# Fitting a nanobody to the helical face of a response regulator

A lone histidine provides the only aromatic ring in this binding site, a largely helical surface rich in arginines and glutamates, with a few leucines between them. The target is a response regulator transcription factor from Burkholderiaceae, possibly just one domain of it.

Target sequence: RWDDRRPLLGCGAVDFLVKPFTDHELIDAVNLALSLDAARRVRNDTHDELRQSFELLTRREREVLAYVVSGALNKQIASHLGLSLITIKQHRAAVMRKMNASSLADLVRKSEAIGVQLAT

Starting nanobody: QVQLVESGGGLVQAGGSLRLSCAASGSISDIDVLGWYRQAPGKQRELVAAIKGDDKIKYADSVKGRFTISRDNAKNTVYLQMNSLKPGDTAVYYCNLDVDGDDDDDYYWGQGTQVTVSS

Every structure here is computed, and each gain, loss or tie is an estimate rather than a measurement. Numbering runs sequentially along each chain, without an antibody scheme.

In the starting model, the nanobody's CDR2 lies over target Glu55 and Leu56. Its aspartate-rich CDR3 pairs with target Arg59, Arg60 and Lys98 and reaches the histidine, His91, while framework Tyr37 and Trp109 rest against target Arg97. Each variant is built from, and compared with, the best design so far, called the template.

## 1. Val33Ile and Tyr107Lys

With Val33Ile in CDR1 and Tyr107Lys in CDR3, predicted affinity is higher. Isoleucine settles against target Leu56 and Thr58, which valine only grazed. Lysine trades tyrosine's hydrogen bonds to target Glu61 and His91 for a salt bridge to Glu61, close to the like charge of target Lys98. Some CDR2 contacts disappear. Neither substitution can be credited separately, and both enter the template.

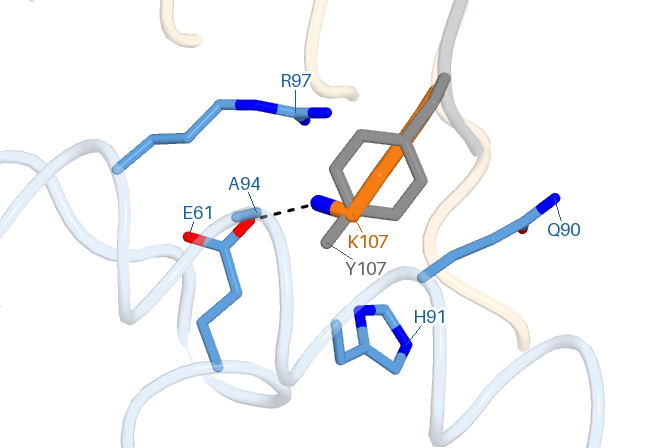
Tyr107Lys near target Glu61, Gln90, His91 and Ala94, with the old side chain gray, the new one orange and target residues blue. The close-ups each come from a single predicted structure, whose polar contacts are dashed; only those that persist from model to model count as bonds in the text.

## 2. Asp105Ala

Asp105Ala in CDR3 lowers predicted affinity. The aspartate hydrogen-bonds to target Thr58 and the Arg60 backbone and leans against His91, whereas alanine keeps no lasting contact. A new salt bridge from binder Asp102 to target Arg59 apparently falls short of compensating, and the template stands.

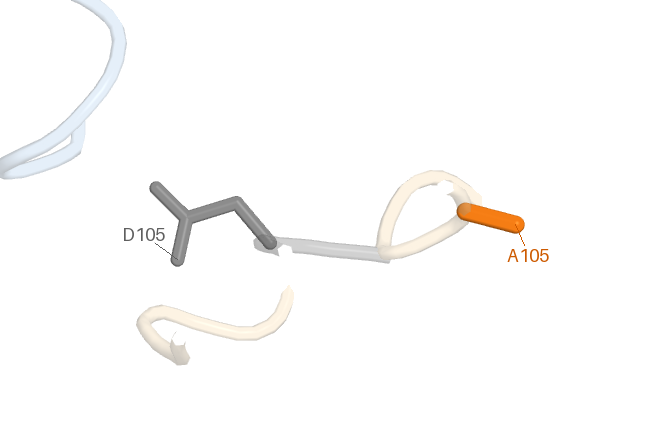
Asp105Ala, with the old binder superimposed on the new pose.

## 3. Ile57Phe and Asp98Pro

Combining Ile57Phe in CDR2 with Asp98Pro in CDR3 gives far lower predicted affinity. Binder Ile57 only brushes the target, but Asp98 forms a salt bridge with target Lys98. Proline cannot supply that charge and may distort the loop, though the variant has no reliable pose and either substitution could be responsible.

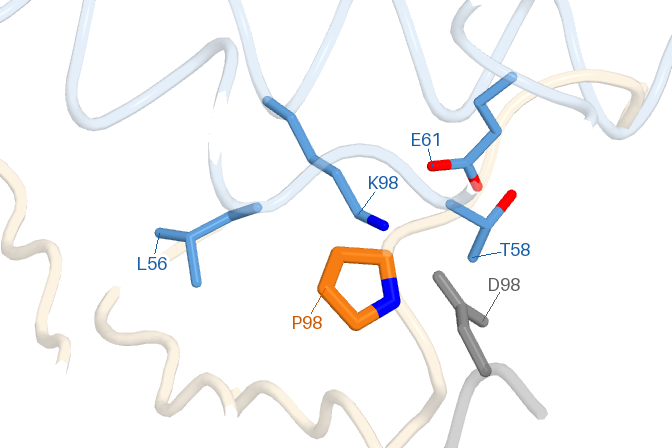
Asp98Pro overlaid on the earlier pose, with target Leu56, Thr58, Glu61 and Lys98.

## 4. Lys58Tyr

Predicted affinity is much lower for Lys58Tyr. This CDR2 lysine hydrogen-bonds to target Ser53 and lies along Leu56. A rigid ring may fit poorly where a slender, flexible chain does well, but the modelled complex is too uncertain to confirm it.

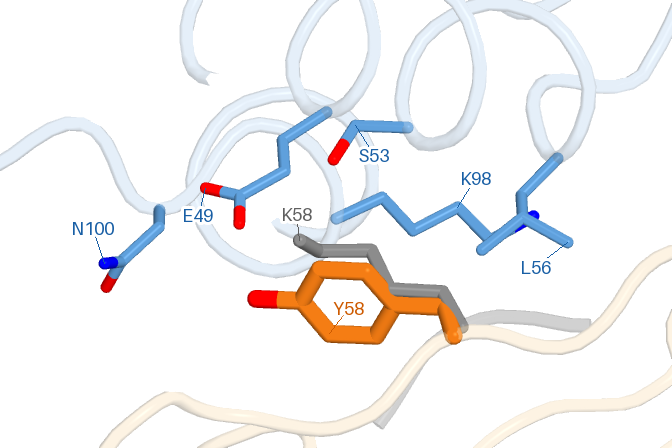
Lys58Tyr with target residues including Glu49, Ser53 and Leu56.

## 5. Asp98Glu and Lys107Trp

The CDR3 pair Asp98Glu and Lys107Trp sends predicted affinity sharply lower. In the template, these positions form salt bridges with target Lys98 and Glu61, respectively. Glutamate keeps its charge but reaches farther, while tryptophan exchanges charge for bulk. Without a dependable pose, neither can be singled out.

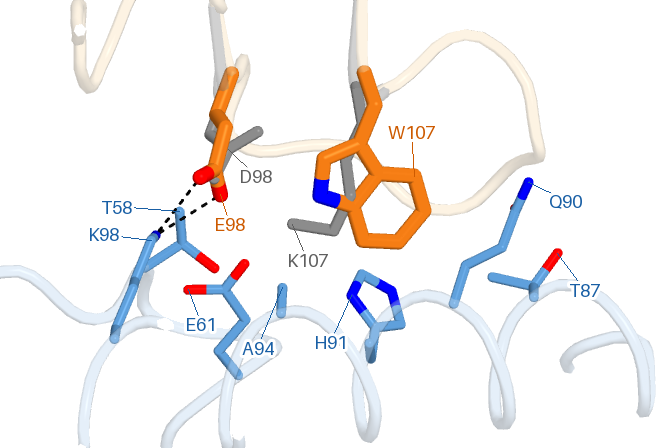
Lys107Trp and Asp98Glu among target Glu61, His91, Ala94 and Lys98.

## 6. Ile33Met

Ile33Met leaves predicted affinity far lower. The branched CDR1 isoleucine nestles against target Leu56 and Thr58, and the methionine variant cannot be placed with confidence. Since both side chains are hydrophobic, shape probably matters here.

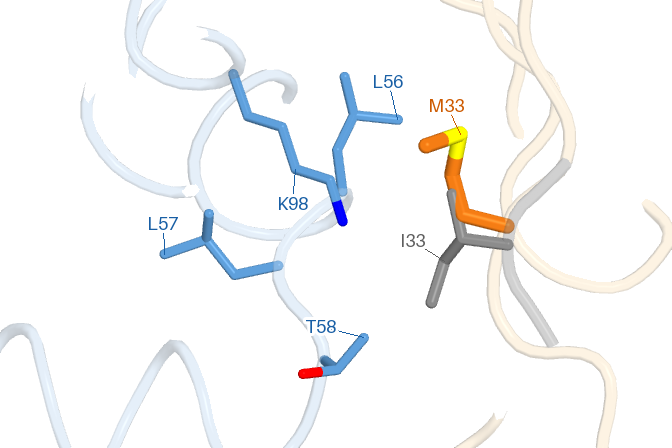
Ile33Met beside target Leu56, Leu57, Thr58 and Lys98.

## 7. Asp104Trp

For Asp104Trp in CDR3, predicted affinity is much lower. The aspartate makes only glancing contact with target Leu83, Thr87 and His91, and the variant's pose is unresolved. Those contacts do not explain so large a loss; the bulky ring might disturb the loop itself.

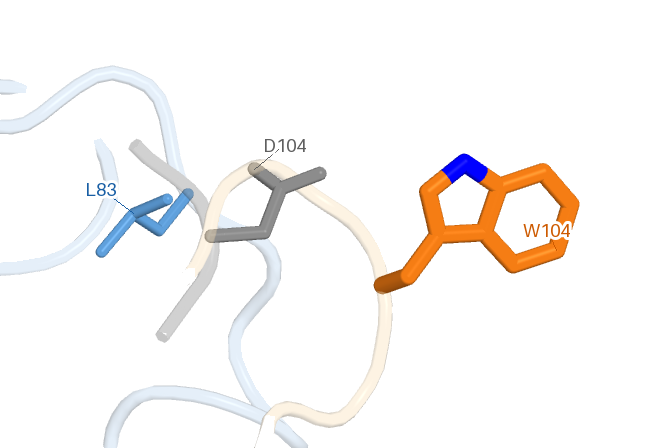
Asp104Trp superimposed on the earlier pose, near target Leu83.

## 8. Ala50Val and Lys52Asn

Together, Ala50Val and Lys52Asn in CDR2 lower predicted affinity greatly. Binder Ala50 just reaches target Leu56, and binder Lys52 sits near the positive charge of target Arg62. Removing that repulsion might seem useful, yet no trustworthy pose emerges. Valine may crowd the interface, or asparagine may be too short.

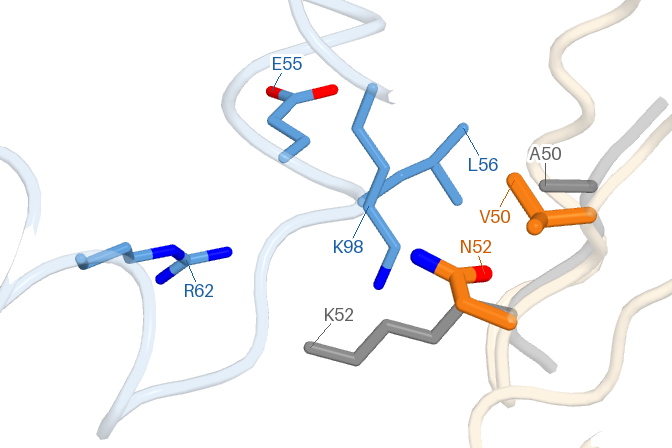
Lys52Asn and Ala50Val with target Glu55, Leu56, Arg62 and Lys98.

## 9. Ala50Gly and Lys52Thr

Ala50Gly with Lys52Thr also yields far lower predicted affinity. Again the binder's placement is uncertain. Its position 50, beside target Leu56, has now been both enlarged and shrunk, so the shared loss of Lys52 is a plausible cause, although neither variant isolates it.

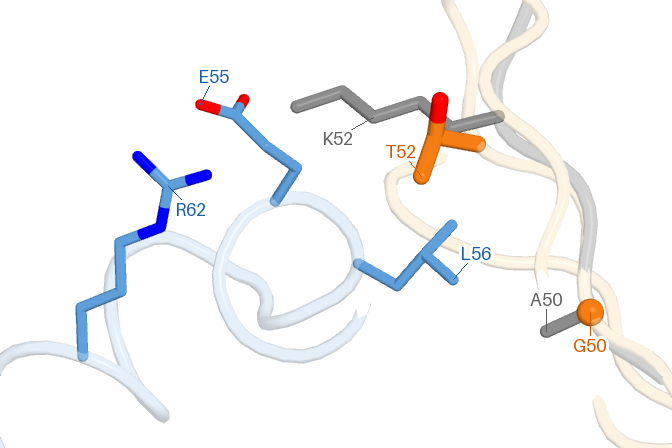
Lys52Thr and Ala50Gly overlaid on the earlier pose, with target Glu55, Leu56 and Arg62.

## 10. Ile31Arg and Lys52Arg

Ile31Arg in CDR1 and Lys52Arg in CDR2 bring higher predicted affinity. Binder Arg52 remains near target Arg62, but its guanidinium group hydrogen-bonds to the backbone of target Glu55 and Leu57. Binder position 31 has no persistent contact before or after. The new bonds offer a likely explanation, without excluding an indirect effect of Arg31, and both substitutions are carried forward.

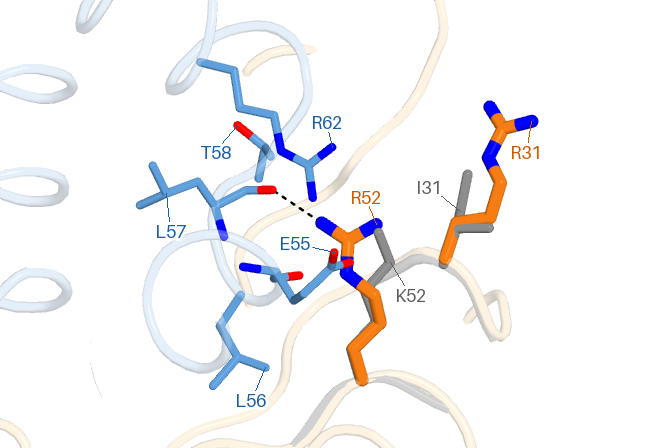
Lys52Arg and Ile31Arg with target Glu55, Leu56, Leu57, Thr58 and Arg62.

## 11. Arg52Phe

Arg52Phe makes predicted affinity far lower. Phenylalanine's side chain cannot donate the hydrogen bonds that arginine gives to the backbone of target Glu55 and Leu57, and the variant finds no convincing pose. Size alone seems insufficient at this position.

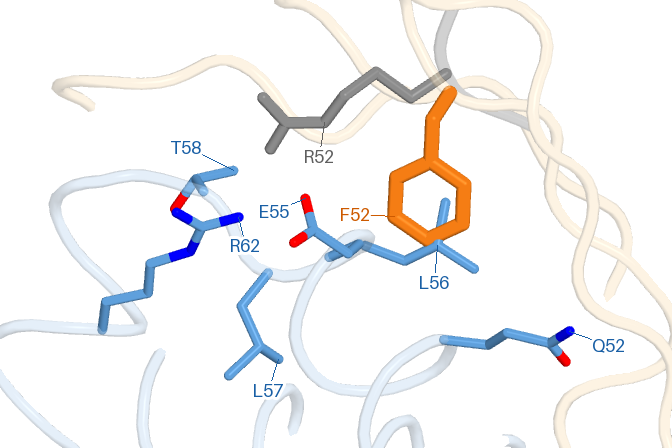
Arg52Phe superimposed on the earlier pose, near target Glu55, Leu57 and Arg62.

## 12. Val99Ala and Asp105Asn

Predicted affinity is essentially unchanged by Val99Ala and Asp105Asn in CDR3. Either residue at binder position 99 merely skims target Thr58. Asn105 stays against target Arg60 but loses the aspartate's contact with His91. Given the earlier alanine result, a polar side chain of this size may matter more than its charge. The template is retained.

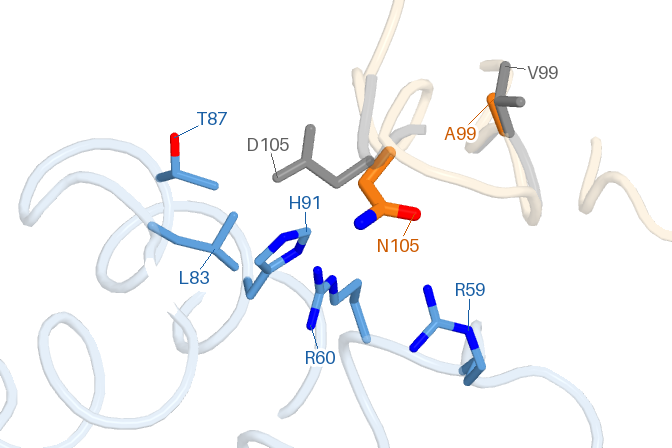
Asp105Asn and Val99Ala with target Arg59, Arg60, Leu83, Thr87 and His91.

## 13. Asp98Pro and Gly101Met

When Asp98Pro is paired with Gly101Met, predicted affinity is much lower. In the template, Asp98 pairs with target Lys98, and the Gly101 backbone hydrogen-bonds to target Arg59. Both substitutions could restrict the shapes available to CDR3, but there is no reliable structure to check this against.

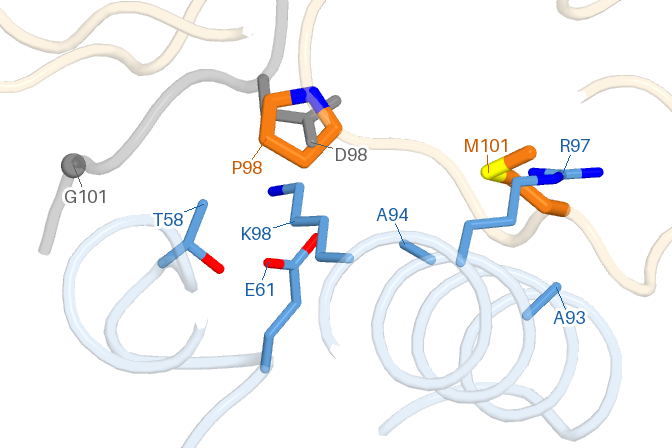
Asp98Pro and Gly101Met overlaid on the earlier pose, with target Glu61, Arg97 and Lys98.

## 14. Arg52Lys and Lys56Met

The CDR2 variant carrying Arg52Lys and Lys56Met has lower predicted affinity. Methionine preserves the contact with target Glu55, while lysine at binder position 52 loses the bonds to the target backbone and remains near Arg62. That loss probably outweighs new contacts from binder Asp100 and Asp104, although methionine may share the cost.

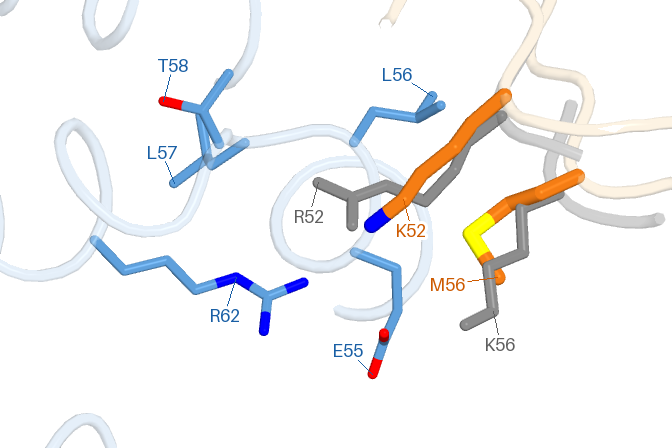
Arg52Lys and Lys56Met beside target Glu55, Leu56, Leu57 and Arg62.

## 15. Arg52Leu and Ile57Leu

Arg52Leu and Ile57Leu drive predicted affinity far lower. Binder Ile57 lies at the fringe of target Gln52 and Leu56, so losing arginine's hydrogen bonds is the more obvious suspect. This agrees with the phenylalanine variant, but the pose is too doubtful to settle it.

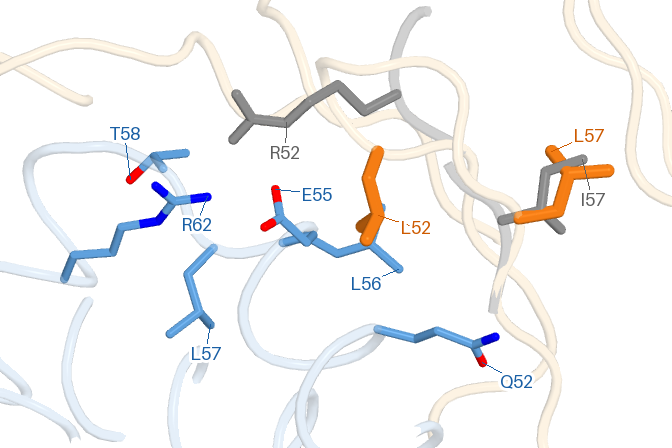
Arg52Leu and Ile57Leu superimposed on the earlier pose, near target Gln52, Glu55, Leu56 and Leu57.

## 16. Lys107Tyr

Lys107Tyr restores the starting residue, and predicted affinity is higher. Tyrosine gives up the salt bridge but hydrogen-bonds to target Glu61 and His91, covers Gln90 and Ala94, and removes a positive charge near target Lys98. Elsewhere, target Arg97 gains hydrogen bonds from binder Tyr37 and Asn96 and a salt bridge with Asp98, while binder Ile33 slips away from target Thr58.

This variant becomes the template. It shows why a substitution inherited from a successful pair deserves testing alone.

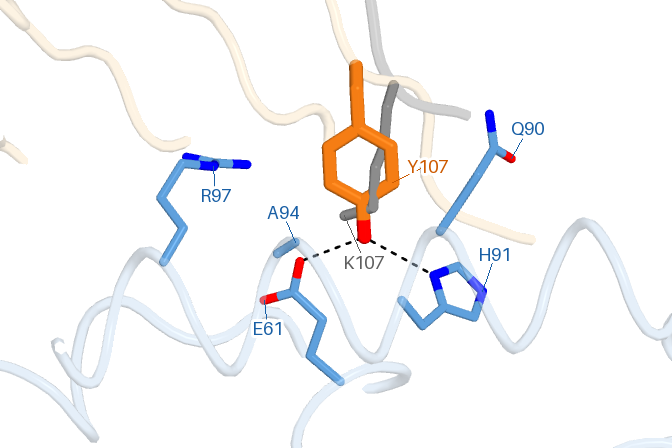
Lys107Tyr among target Glu61, Gln90, His91, Ala94 and Arg97.

## 17. Asp98Asn and Gly101Ser

With Asp98Asn and Gly101Ser, predicted affinity is far lower. Asparagine replaces the salt bridges to target Arg97 and Lys98 with a hydrogen bond to Lys98, and binder Tyr37 and Asn96 lose their bonds to Arg97. Serine keeps the backbone hydrogen bond to target Arg59, although neighbouring binder Asp100 no longer rests against that arginine.

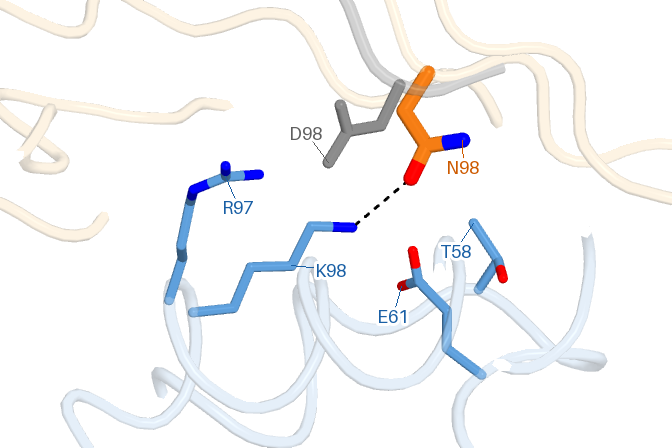
Asp98Asn near target Thr58, Glu61, Arg97 and Lys98.

## 18. Arg52Leu and Asp100Thr

Pairing Arg52Leu with Asp100Thr results in much lower predicted affinity. Binder Arg52 holds the target backbone, while Asp100 grips target Arg59 through a salt bridge and hydrogen bonds. The variant has no credible pose, possibly because both anchors are weakened at once.

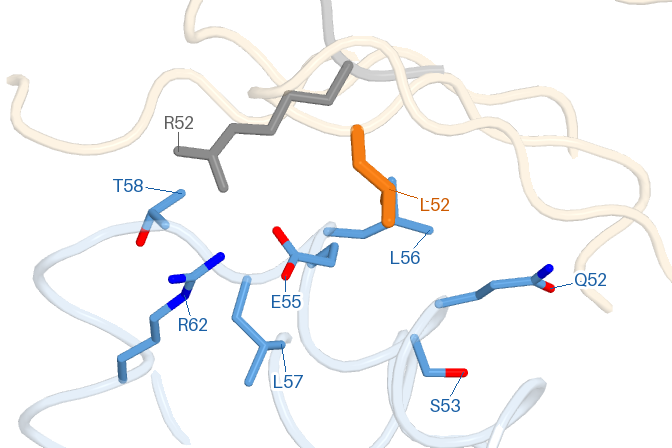
Arg52Leu overlaid on the earlier pose, with target Glu55, Leu56, Leu57 and Arg62.

## 19. Asp98Asn

On its own, Asp98Asn lowers predicted affinity. The salt bridges again give way to a hydrogen bond with target Lys98, and target Arg97 loses its bonds to binder Tyr37 and Asn96 and its contact with Trp109. The negative charge appears to organize this cluster despite nearby target Glu61. The loss is smaller than in variant 17, suggesting that Gly101Ser adds a penalty there.

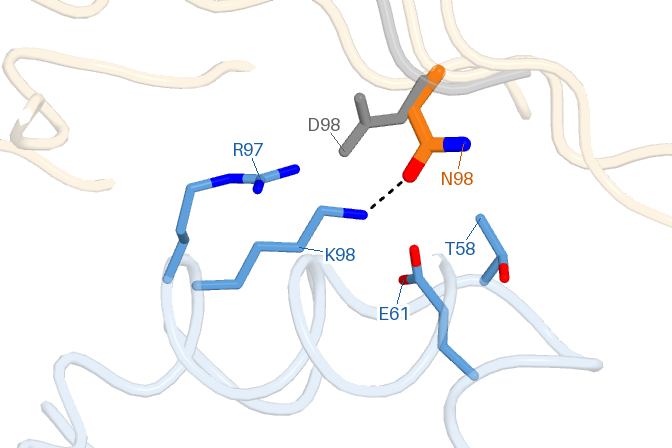
Asp98Asn with target Thr58, Glu61, Arg97 and Lys98.

## The resulting design and what the target wants

The best design is variant 16, which differs from the start by Ile31Arg, Val33Ile and Lys52Arg and has far higher predicted affinity.

Final sequence: QVQLVESGGGLVQAGGSLRLSCAASGSISDRDILGWYRQAPGKQRELVAAIRGDDKIKYADSVKGRFTISRDNAKNTVYLQMNSLKPGDTAVYYCNLDVDGDDDDDYYWGQGTQVTVSS

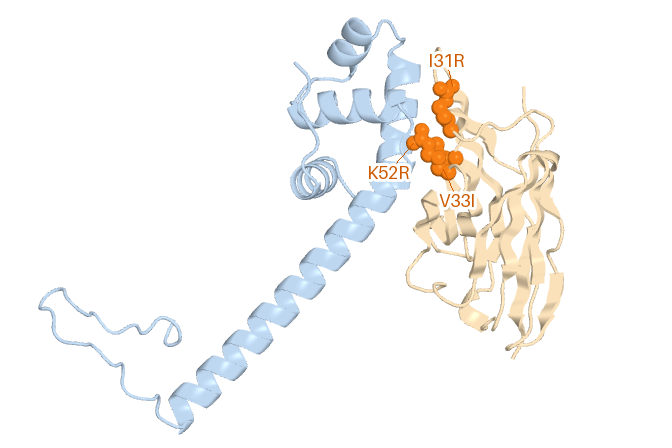
The whole final complex, with the target pale blue, the binder pale orange and side chains that differ from the start as orange spheres.

Around target Glu55 to Thr58, the predictions favor arginine at binder position 52 to bond with the target backbone, isoleucine over methionine at 33, and lysine over tyrosine at 58. Binder Arg31 touches target Arg59 in the final model despite their like charges, but its own contribution is untested.

In CDR3, they favor aspartate at 98 facing target Arg97 and Lys98, and tyrosine at 107 spanning target Glu61 and His91. Between these anchors, the preferred binder loop stays acidic around target Arg59 and Arg60, with glycine at 101 and a small polar residue at 105.

The predictions argue against hydrophobic residues at binder position 52, neutralizing 98, tryptophan at 104 and trimming 105 to alanine. A nearby like charge is not sufficient reason to replace a residue: binder Arg52 and Asp98 each have one, and both appear to repay that cost through the bonds they make.